How can a small protein grip a surface where charged and greasy groups lie side by side? This site on the DUF6876 domain-containing protein from Crateriforma conspicua poses that problem. An arginine-rich loop also displays valine and proline, and a neighbouring helix mixes aromatic rings with small polar side chains.

Target sequence: MNEKRTITHSDLSQFTGDSIRYRSVHPRVIYTPGIRYLAENAGAYWLINTIASYYSSPEMRKAVEEDIRVAEVQIWRMCVVDESGILTARADLGDPSFIREDIAYTDFPLHQIDILGVSDAVHTTLMLPSEY

Starting sequence of the 93-residue minibinder: SNLSEEELLGKAQEAIDLMAKWAAENEYDDDDDPDEPWKELNKLSDEDVEVLIAAVKETIASIKPTSAAGYYMHELYKVVLGRLQEILYERNQ

In silico complex, binder last:
Amino acid sequence: MNEKRTITHSDLSQFTGDSIRYRSVHPRVIYTPGIRYLAENAGAYWLINTIASYYSSPEMRKAVEEDIRVAEVQIWRMCVVDESGILTARADLGDPSFIREDIAYTDFPLHQIDILGVSDAVHTTLMLPSEY
Amino acid sequence: SNLSEEELLGKAQEAIDLMAKWAAENEYDDDDDPDEPWKELNKLSDEDVEVLIAAVKETIASIKPTSAAGYYMHELYKVVLGRLQEILYERNQ
Repeated sequence: MNEKRTITHSDLSQFTGDSIRYRSVHPRVIYTPGIRYLAENAGAYWLINTIASYYSSPEMRKAVEEDIRVAEVQIWRMCVVDESGILTARADLGDPSFIREDIAYTDFPLHQIDILGVSDAVHTTLMLPSEY
Repeated sequence: SNLSEEELLGKAQEAIDLMAKWAAENEYDDDDDPDEPWKELNKLSDEDVEVLIAAVKETIASIKPTSAAGYYMHELYKVVLGRLQEILYERNQ
């Protein structure tokens, strides 16, 4: 009998501030062990790469110009309803999103997840909220 | 330098191959140069960058990201598009 593994929010909460960083397809975007665990165990490298693809975009540049808080931290949220998804970025949880991407189909196994982008002069680091 | 559209798309594919190799080596090293995958794109003239932006947008529009492979290519082309647009923005500062 083959067992299926499904990741949970409890699995993700175990990740805390580790110094190891991993490369994304965007050379200036790196990520933490918690994000790597998510990508590997939820089949979500596509989500990490999609998020990373925005960090050179005009949309991100405009958001940074309009709100200095975005230059330092971005809150990404992925929501799944009926095998479709909505990916958003915002400056803070109470703010309107400055990026929204509709995802036509996804088998992402969680209803919702937040991923933080934490930026300095050199890189943006993607991390789980527990790793912040 | 005025490169043909075909030559410019070749430059984009070279950058994509380097970004894929970069990501495949996975663990980040503080001594890494994150511009290395984009080195040849960074050398293009403004005119060549504008031609390549249009061609890459057309390529992106033709990709339907309904599979893992389709998403991967779409994401890589979006990173290249973003970098090309960033190059023009930085040069106009």

All structures and effects on binding here come from a computer model's assessment of the interface, and none is measured. Residues belong to the binder unless identified as the target's. Each mutant is made from the running best, initially the starting design.

Would the binder bind better or worse with glutamine in place of Met19, valine in place of Ala23, glycine in place of Asn26 and alanine in place of Lys39? Neither: predicted binding is similar, so the starting design stays. Gly26 gives up hydrogen bonds to target Tyr31 and Arg36 but keeps the backbone bond to target Arg23, which needs no side chain. Val23 adds contact with target Ser24, Gln19 only grazes target Pro27, and position 39 makes no lasting contact either way.

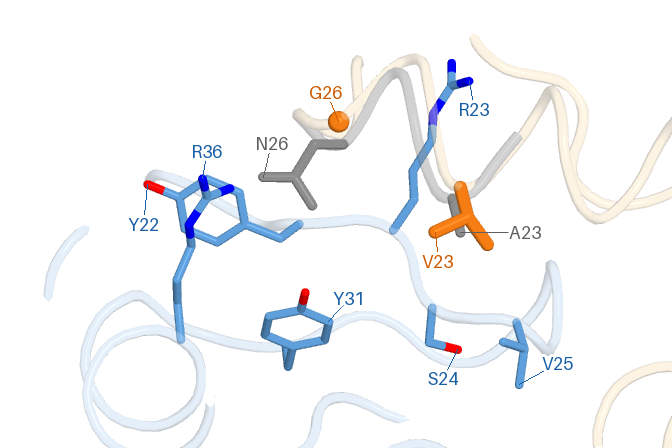
Glycine in place of Asn26 and valine in place of Ala23 near target Arg23, Val25 and Tyr31, with old side chains gray, new ones orange and target residues blue. Only one of the repeated predictions is pictured each time, with dashes for its possible hydrogen bonds; some don't hold up in repeat predictions, and the text doesn't count them.

Do asparagine in place of Asp35 and proline in place of Lys78 undermine what the running best does well? No, the mutant is predicted to keep pace, though it is not adopted. Salt bridges to target Arg28 and Glu101 disappear, and Tyr71 leaves target Trp46. Proline also tends to disturb helices, so this tolerance is hard to explain.

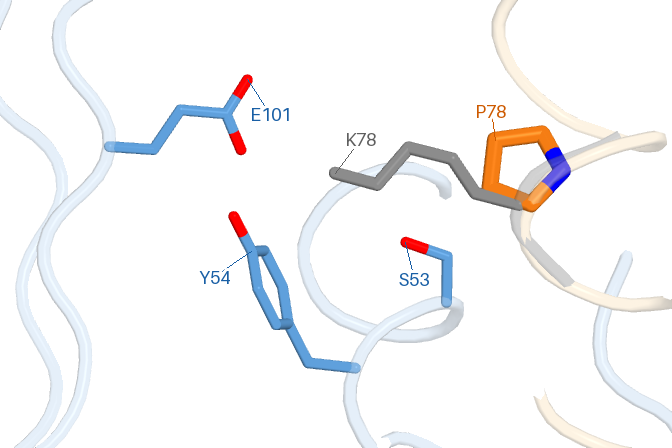
Proline in place of Lys78, with target Ser53, Tyr54 and Glu101.

Is binding lower or higher with threonine in place of Lys78 and arginine in place of Gln85? Lower, the prediction says. In helix 4, Thr78 touches target Ser53 but forms no salt bridge to target Glu101, and Arg85 loses most of the contact with target Pro58. Since the previous mutant shed that bridge harmlessly, Arg85 is a plausible, unproven cause.

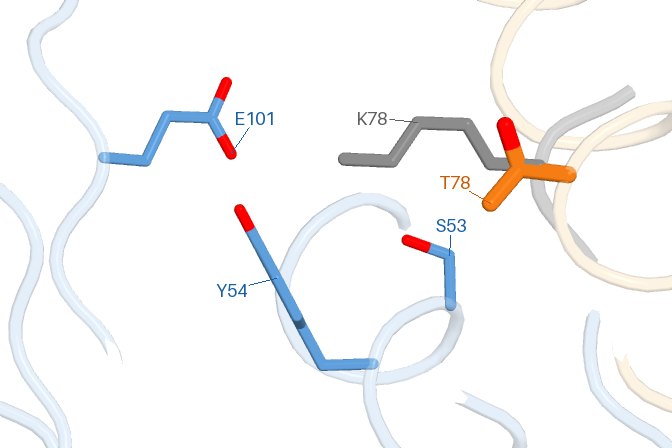
Threonine in place of Lys78, with target Ser53, Tyr54 and Glu101.

Are glutamate in place of Asp35 and tryptophan in place of Tyr71 a gain-of-affinity pair? Yes, predicted affinity improves, and this becomes the running best. Glu35 preserves the loop's salt bridge to target Arg28. In helix 4, Trp71 still lies against target Trp46 and adds a hydrogen bond to target Thr50, while Glu86 loses one to target Ser56. The larger ring with its NH donor may help, as may glutamate's longer reach.

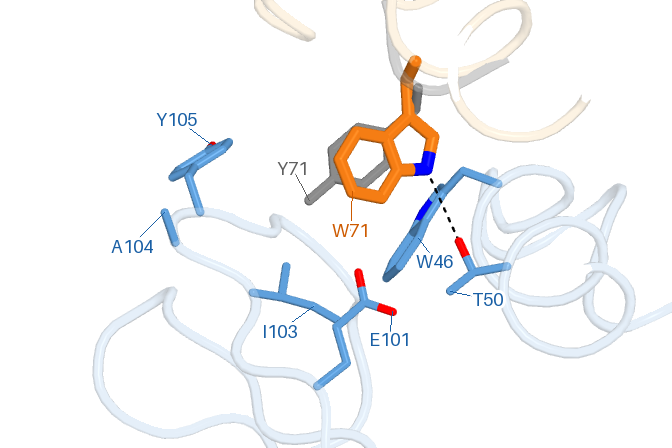
Tryptophan in place of Tyr71, with target Trp46 and Thr50.

Say we put valine in place of Pro37, aspartate in place of Leu76, arginine in place of Lys78 and leucine in place of Glu86: gain, loss or no real change? A large predicted loss. Asp76 largely abandons target Val25, Leu86 cannot form the salt bridge to target Arg28, and Trp38 slips off target His26 and Arg28. Val37 still meets target Pro27, and Arg78 adds a hydrogen bond to target Tyr54. Charge at a greasy contact, and grease at a charged one, probably outweigh that addition.

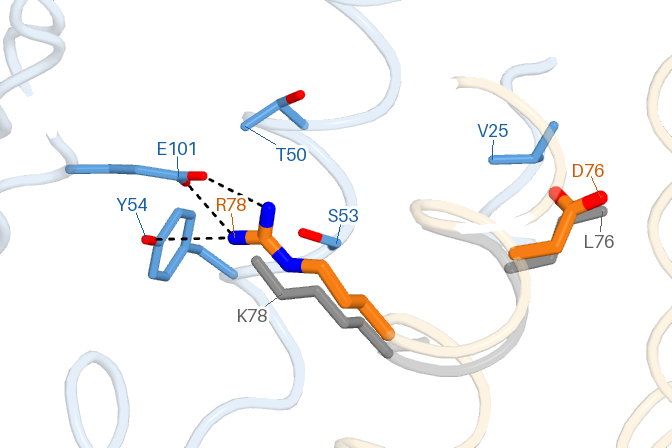
Arginine in place of Lys78 and aspartate in place of Leu76, with target Val25, Tyr54 and Glu101.

Would binding be better or worse with leucine in place of Glu27, asparagine in place of Asp32, lysine in place of Glu75 and histidine in place of Tyr89? Neither; it is expected to be similar, and the running best stands. Leu27 shifts from target Ile20 to Tyr22, and Asn32 holds target Arg23 by a hydrogen bond instead of a salt bridge. Lys75 touches target Thr50 without the former hydrogen bond, while His89 retains target Arg61 and Glu65. Each position seems to find an adequate substitute.

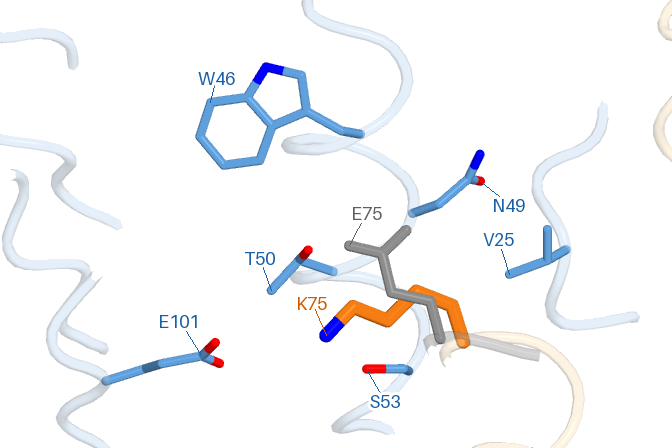
Lysine in place of Glu75, with target Asn49, Thr50 and Ser53.

Do glycine in place of Asn26 and glutamate in place of Tyr28 undermine the running best? No, computed binding holds level, though the pair is not kept here. Removing the ring costs contacts with target Tyr22 and His123, yet the loop's backbone hydrogen bonds to target Arg21 and Arg23 survive. This suggests that the main chain matters more than these side chains.

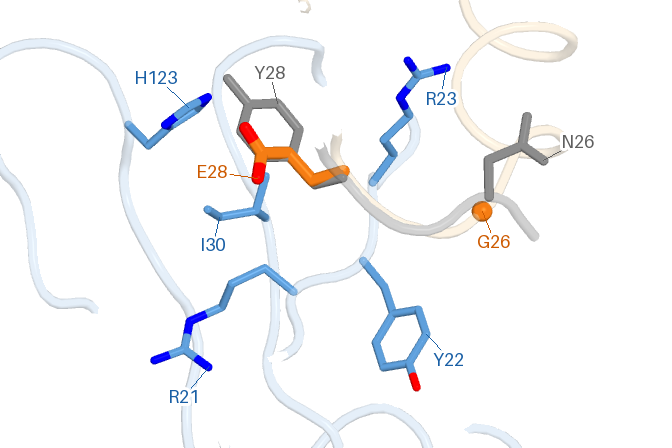
Glutamate in place of Tyr28 and glycine in place of Asn26, with target Arg21, Arg23 and His123.

Is binding lower or higher with tyrosine in place of both Asn26 and Pro34? Lower, as modelled. Tyr26 keeps its backbone bond and reaches target Tyr22 and Arg36, while Tyr34 adds target Arg28 and Val122. Tyr28 loses touch with target Tyr22, but the contacts do not explain the decline. Touching more of the target is no guarantee of improvement.

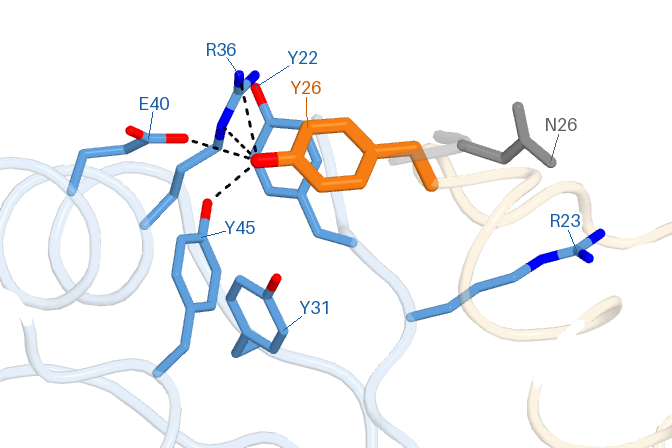
Tyrosine in place of Asn26, with target Tyr22, Arg23 and Arg36.

Do arginine in place of Ala23, proline in place of Tyr28, methionine in place of Glu75 and lysine in place of Arg83 raise affinity? No, predicted affinity falls sharply. The backbone bonds from position 28 to target Arg21 and from Asn26 to target Arg23 both vanish. Proline lacks a backbone NH and restricts the chain's shape, so it may break this pairing. Other losses could contribute: Met75 makes no hydrogen bond to target Thr50, and Trp38 leaves target His26 and Arg28.

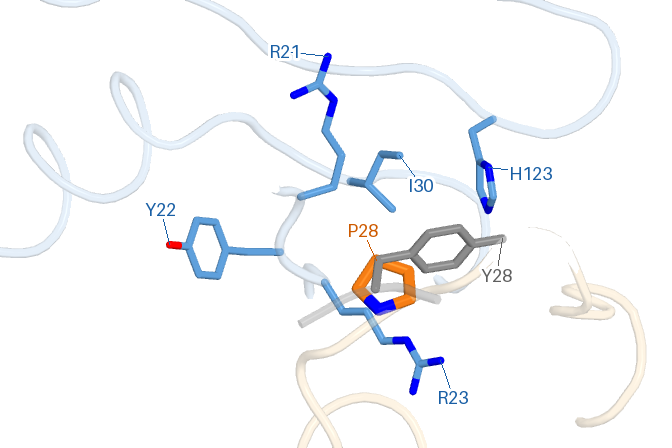
Proline in place of Tyr28, with target Arg21, Tyr22 and Arg23.

Say we introduce aspartate in place of Ala23 and asparagine in place of Tyr28: gain, loss or no real change? No real change is predicted, and neither is kept. Asp23 moves from target Val25 to Ser24, and Lys78 loses its salt bridge. Asn28 gives up target Tyr22 and His123 but, unlike proline, preserves the bond to target Arg21, again pointing to the backbone's importance.

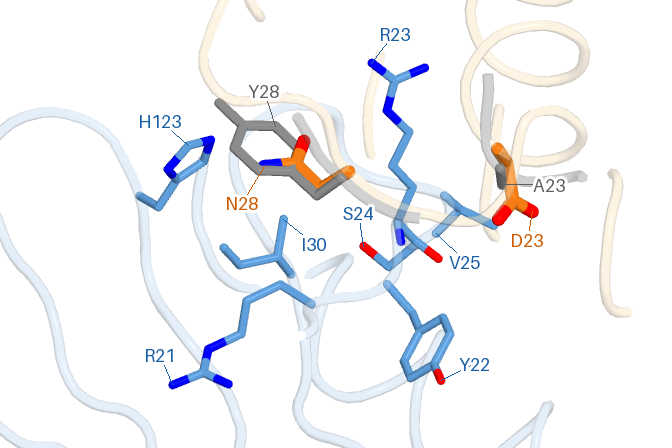
Asparagine in place of Tyr28 and aspartate in place of Ala23, with target Arg21, Ser24 and Val25.

Would the binder do better or worse with histidine in place of Glu75 and alanine in place of Leu76? Neither: modelled binding is similar, leaving the running best unchanged. His75 maintains the hydrogen bond to target Thr50 and also touches target Trp46. Ala76 scarcely reaches target Val25, which Met19 now contacts. Leucine's bulk therefore appears dispensable, at least alongside His75.

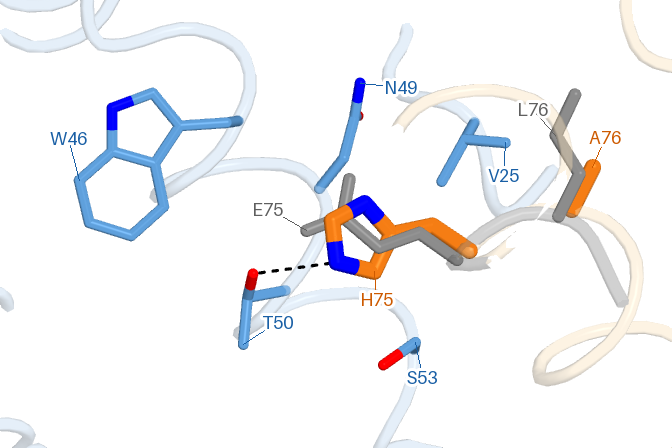
Histidine in place of Glu75 and alanine in place of Leu76, with target Val25, Trp46 and Thr50.

Do arginine in place of Trp22, glycine in place of Asn26, glutamate in place of Tyr28 and asparagine in place of Glu75 undermine the running best? No, they improve predicted binding, and all four are carried forward. In helix 1, Arg22 still rests against target Arg23 and Pro27 and adds a hydrogen bond to that proline's backbone, despite the nearby like charge. Asn75 keeps the bond to target Thr50 and gains one to the backbone of target Trp46. Gly26 and Glu28 were neutral as a pair, so the new bonds are a plausible explanation, though neither is tested alone.

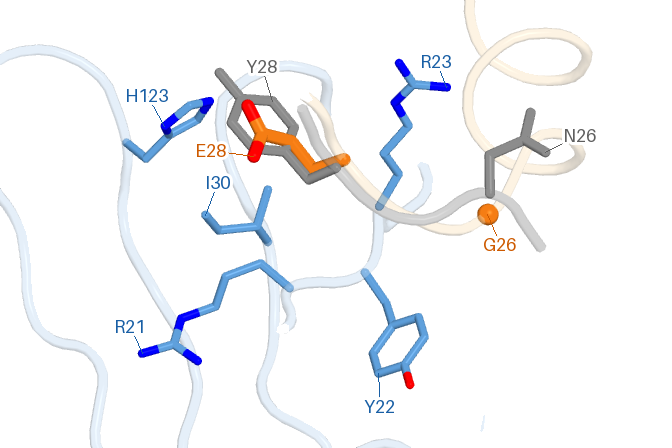
Glutamate in place of Tyr28 and glycine in place of Asn26, with target Arg21, Arg23 and Ile30.

Is binding lower or higher with aspartate in place of Glu27, isoleucine in place of Asp32, lysine in place of Glu35 and arginine in place of Trp38? Lower, by prediction. Ile32 and Lys35 forfeit salt bridges to target Arg23 and Arg28, and Arg38 trades aromatic packing for a positive charge beside target Arg28. The Glu25 salt bridge and both of the loop's backbone bonds also go. A less acidic surface probably suits these target arginines poorly.

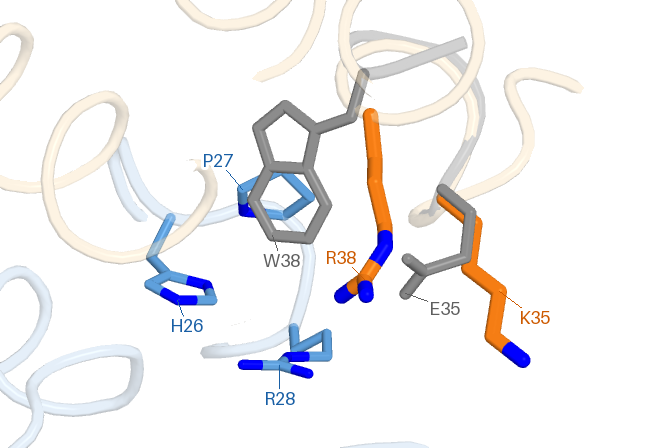
Arginine in place of Trp38 and lysine in place of Glu35, with target His26, Pro27 and Arg28.

Do tyrosine in place of Arg22, lysine in place of Gly26, histidine in place of Gln85 and lysine in place of Glu86 bring a gain in affinity? No, they reduce computed affinity. Tyr22 loses arginine's hydrogen bonds, and positions 26 and 28 lose their backbone pairing. Ala24 pairs with target Arg23 instead, suggesting a shifted loop. His85 stays on target Pro58, but the charge reversal at 86 removes a salt bridge to target Arg28.

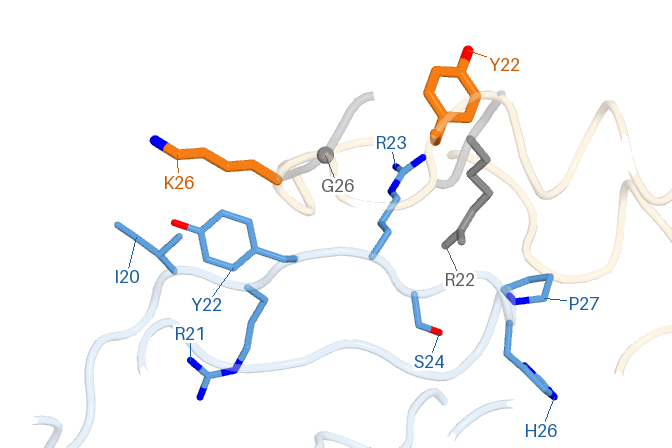
Tyrosine in place of Arg22 and lysine in place of Gly26, with target Ile20, Tyr22, Arg23 and Pro27.

Say we put aspartate in place of Glu25, arginine in place of Lys78, leucine in place of Val79 and lysine in place of Arg83: gain, loss or no real change? A predicted loss, although each substitution is conservative. Asp25 and Arg78 keep their salt bridges, and Leu79 reaches target Val25. Meanwhile Tyr72 leaves that valine, and Trp38 leaves target His26 and Arg28. The larger leucine might crowd its neighbours, but the contacts single out no cause.

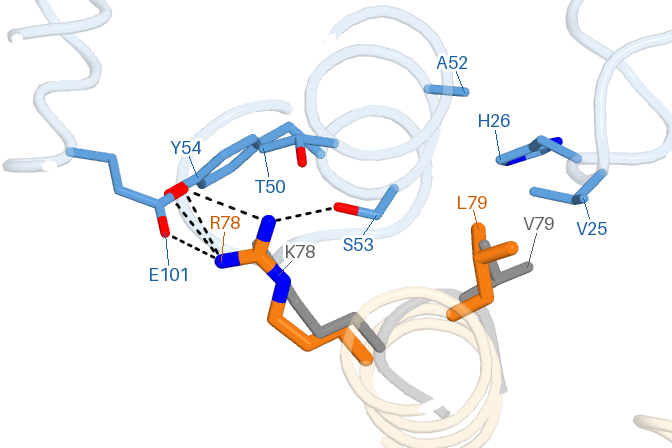
Leucine in place of Val79 and arginine in place of Lys78, with target Val25, Ser53, Tyr54 and Glu101.

Would binding be better or worse with glutamine in place of Glu25 and tyrosine in place of Pro34? Neither, in the prediction, so the running best remains. Gln25 loses the salt bridge to target Arg23, while Tyr34 leaves target Pro27 for Val122 and His123, hydrogen bonding to the latter. These effects may cancel, or both may be small.

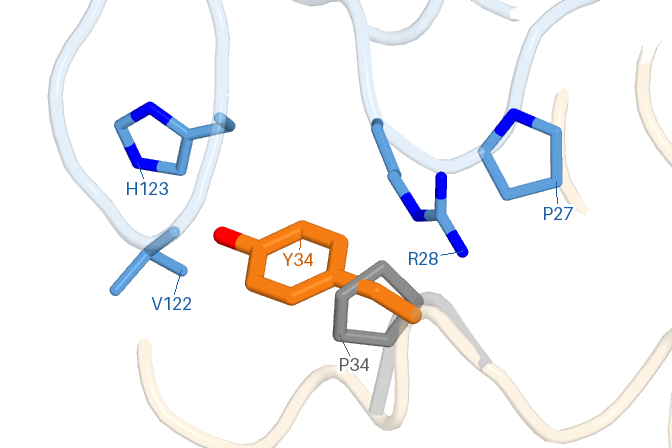
Tyrosine in place of Pro34, with target Arg28, Val122 and His123.

Do glutamate in place of Ala20, tyrosine in place of Glu28 and phenylalanine in place of both Trp38 and Tyr72 undermine the running best? No, the mutant is expected to match it without replacing it. Tyr28 regains target His123, Phe72 still covers target Val25, and Glu20 makes no lasting contact. Phe38 keeps only target Pro27, and Glu35 loses its salt bridge. A smaller ring at 38 seems sufficient in this setting.

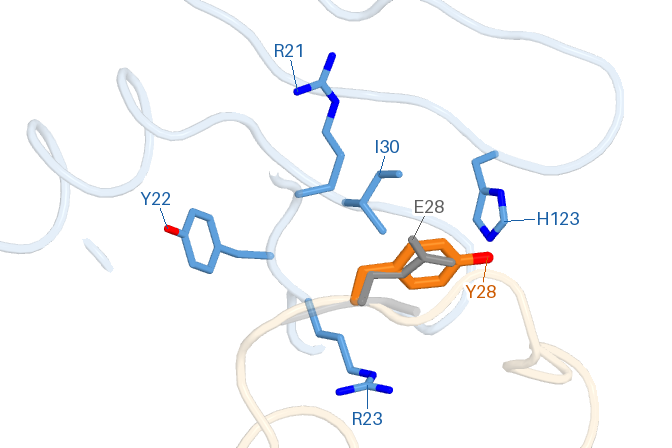
Tyrosine in place of Glu28, with target Arg21, Ile30 and His123.

Is binding lower or higher with threonine in place of Pro34 and tyrosine in place of Trp38? Neither; predicted binding is essentially the same, and the pair is not kept. Both new residues touch only target Pro27. Glu35 loses its salt bridge, while Glu86 gains a hydrogen bond to target Ser56. Again, a ring against the target's proline may be what counts at 38.

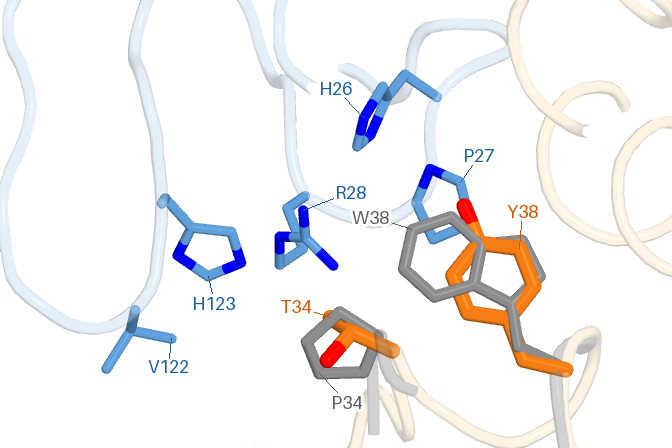
Threonine in place of Pro34 and tyrosine in place of Trp38, with target His26, Pro27 and Arg28.

The best design overall carries Arg22, Gly26, Glu28, Glu35, Trp71 and Asn75. It is predicted to bind better than the start, and its interface is modelled with confidence.

Final sequence: SNLSEEELLGKAQEAIDLMAKRAAEGEEDDDDDPEEPWKELNKLSDEDVEVLIAAVKETIASIKPTSAAGWYMHNLYKVVLGRLQEILYERNQ

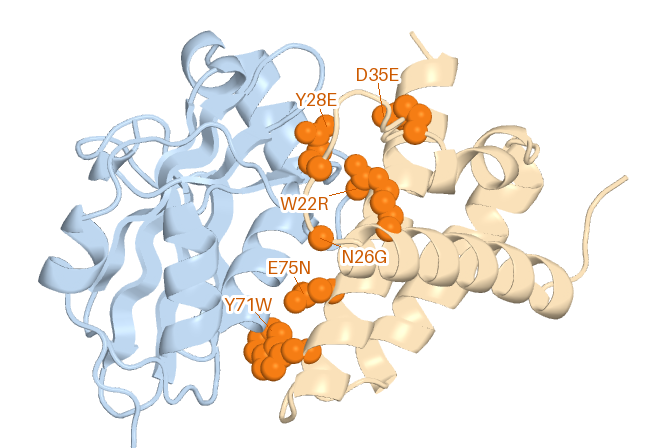
The whole final complex, with the target pale blue, the binder pale orange and side chains that differ from the start as orange spheres.

The predictions favor a binder whose loop positions 26 and 28 pair with the backbone of target Arg23 and Arg21. Glycine or asparagine serves at 26, and tyrosine, glutamate or asparagine at 28. Around this pairing they favor an aromatic ring at 38 against target Pro27, nonpolar contact from 72 and 76 with target Val25, and acids at 25, 32, 35 and 86 facing target Arg23 and Arg28, although some of those salt bridges can be spared individually. The gains come with tryptophan at 71 and asparagine at 75 beside target Trp46, and arginine at 22 bonding to the target's backbone, always alongside other substitutions.

The predictions argue against proline at 28, aspartate at 76, positive charge at 35 and 38, and removal of the acid at 86. Tyrosine or lysine at 26, arginine at 78, lysine at 83 and replacements of Gln85 also appear only in poorer mutants. None of these is tested alone, so the firmest warning is the recurring one: every mutant that loses the backbone pairing at 26 and 28 is predicted to bind worse.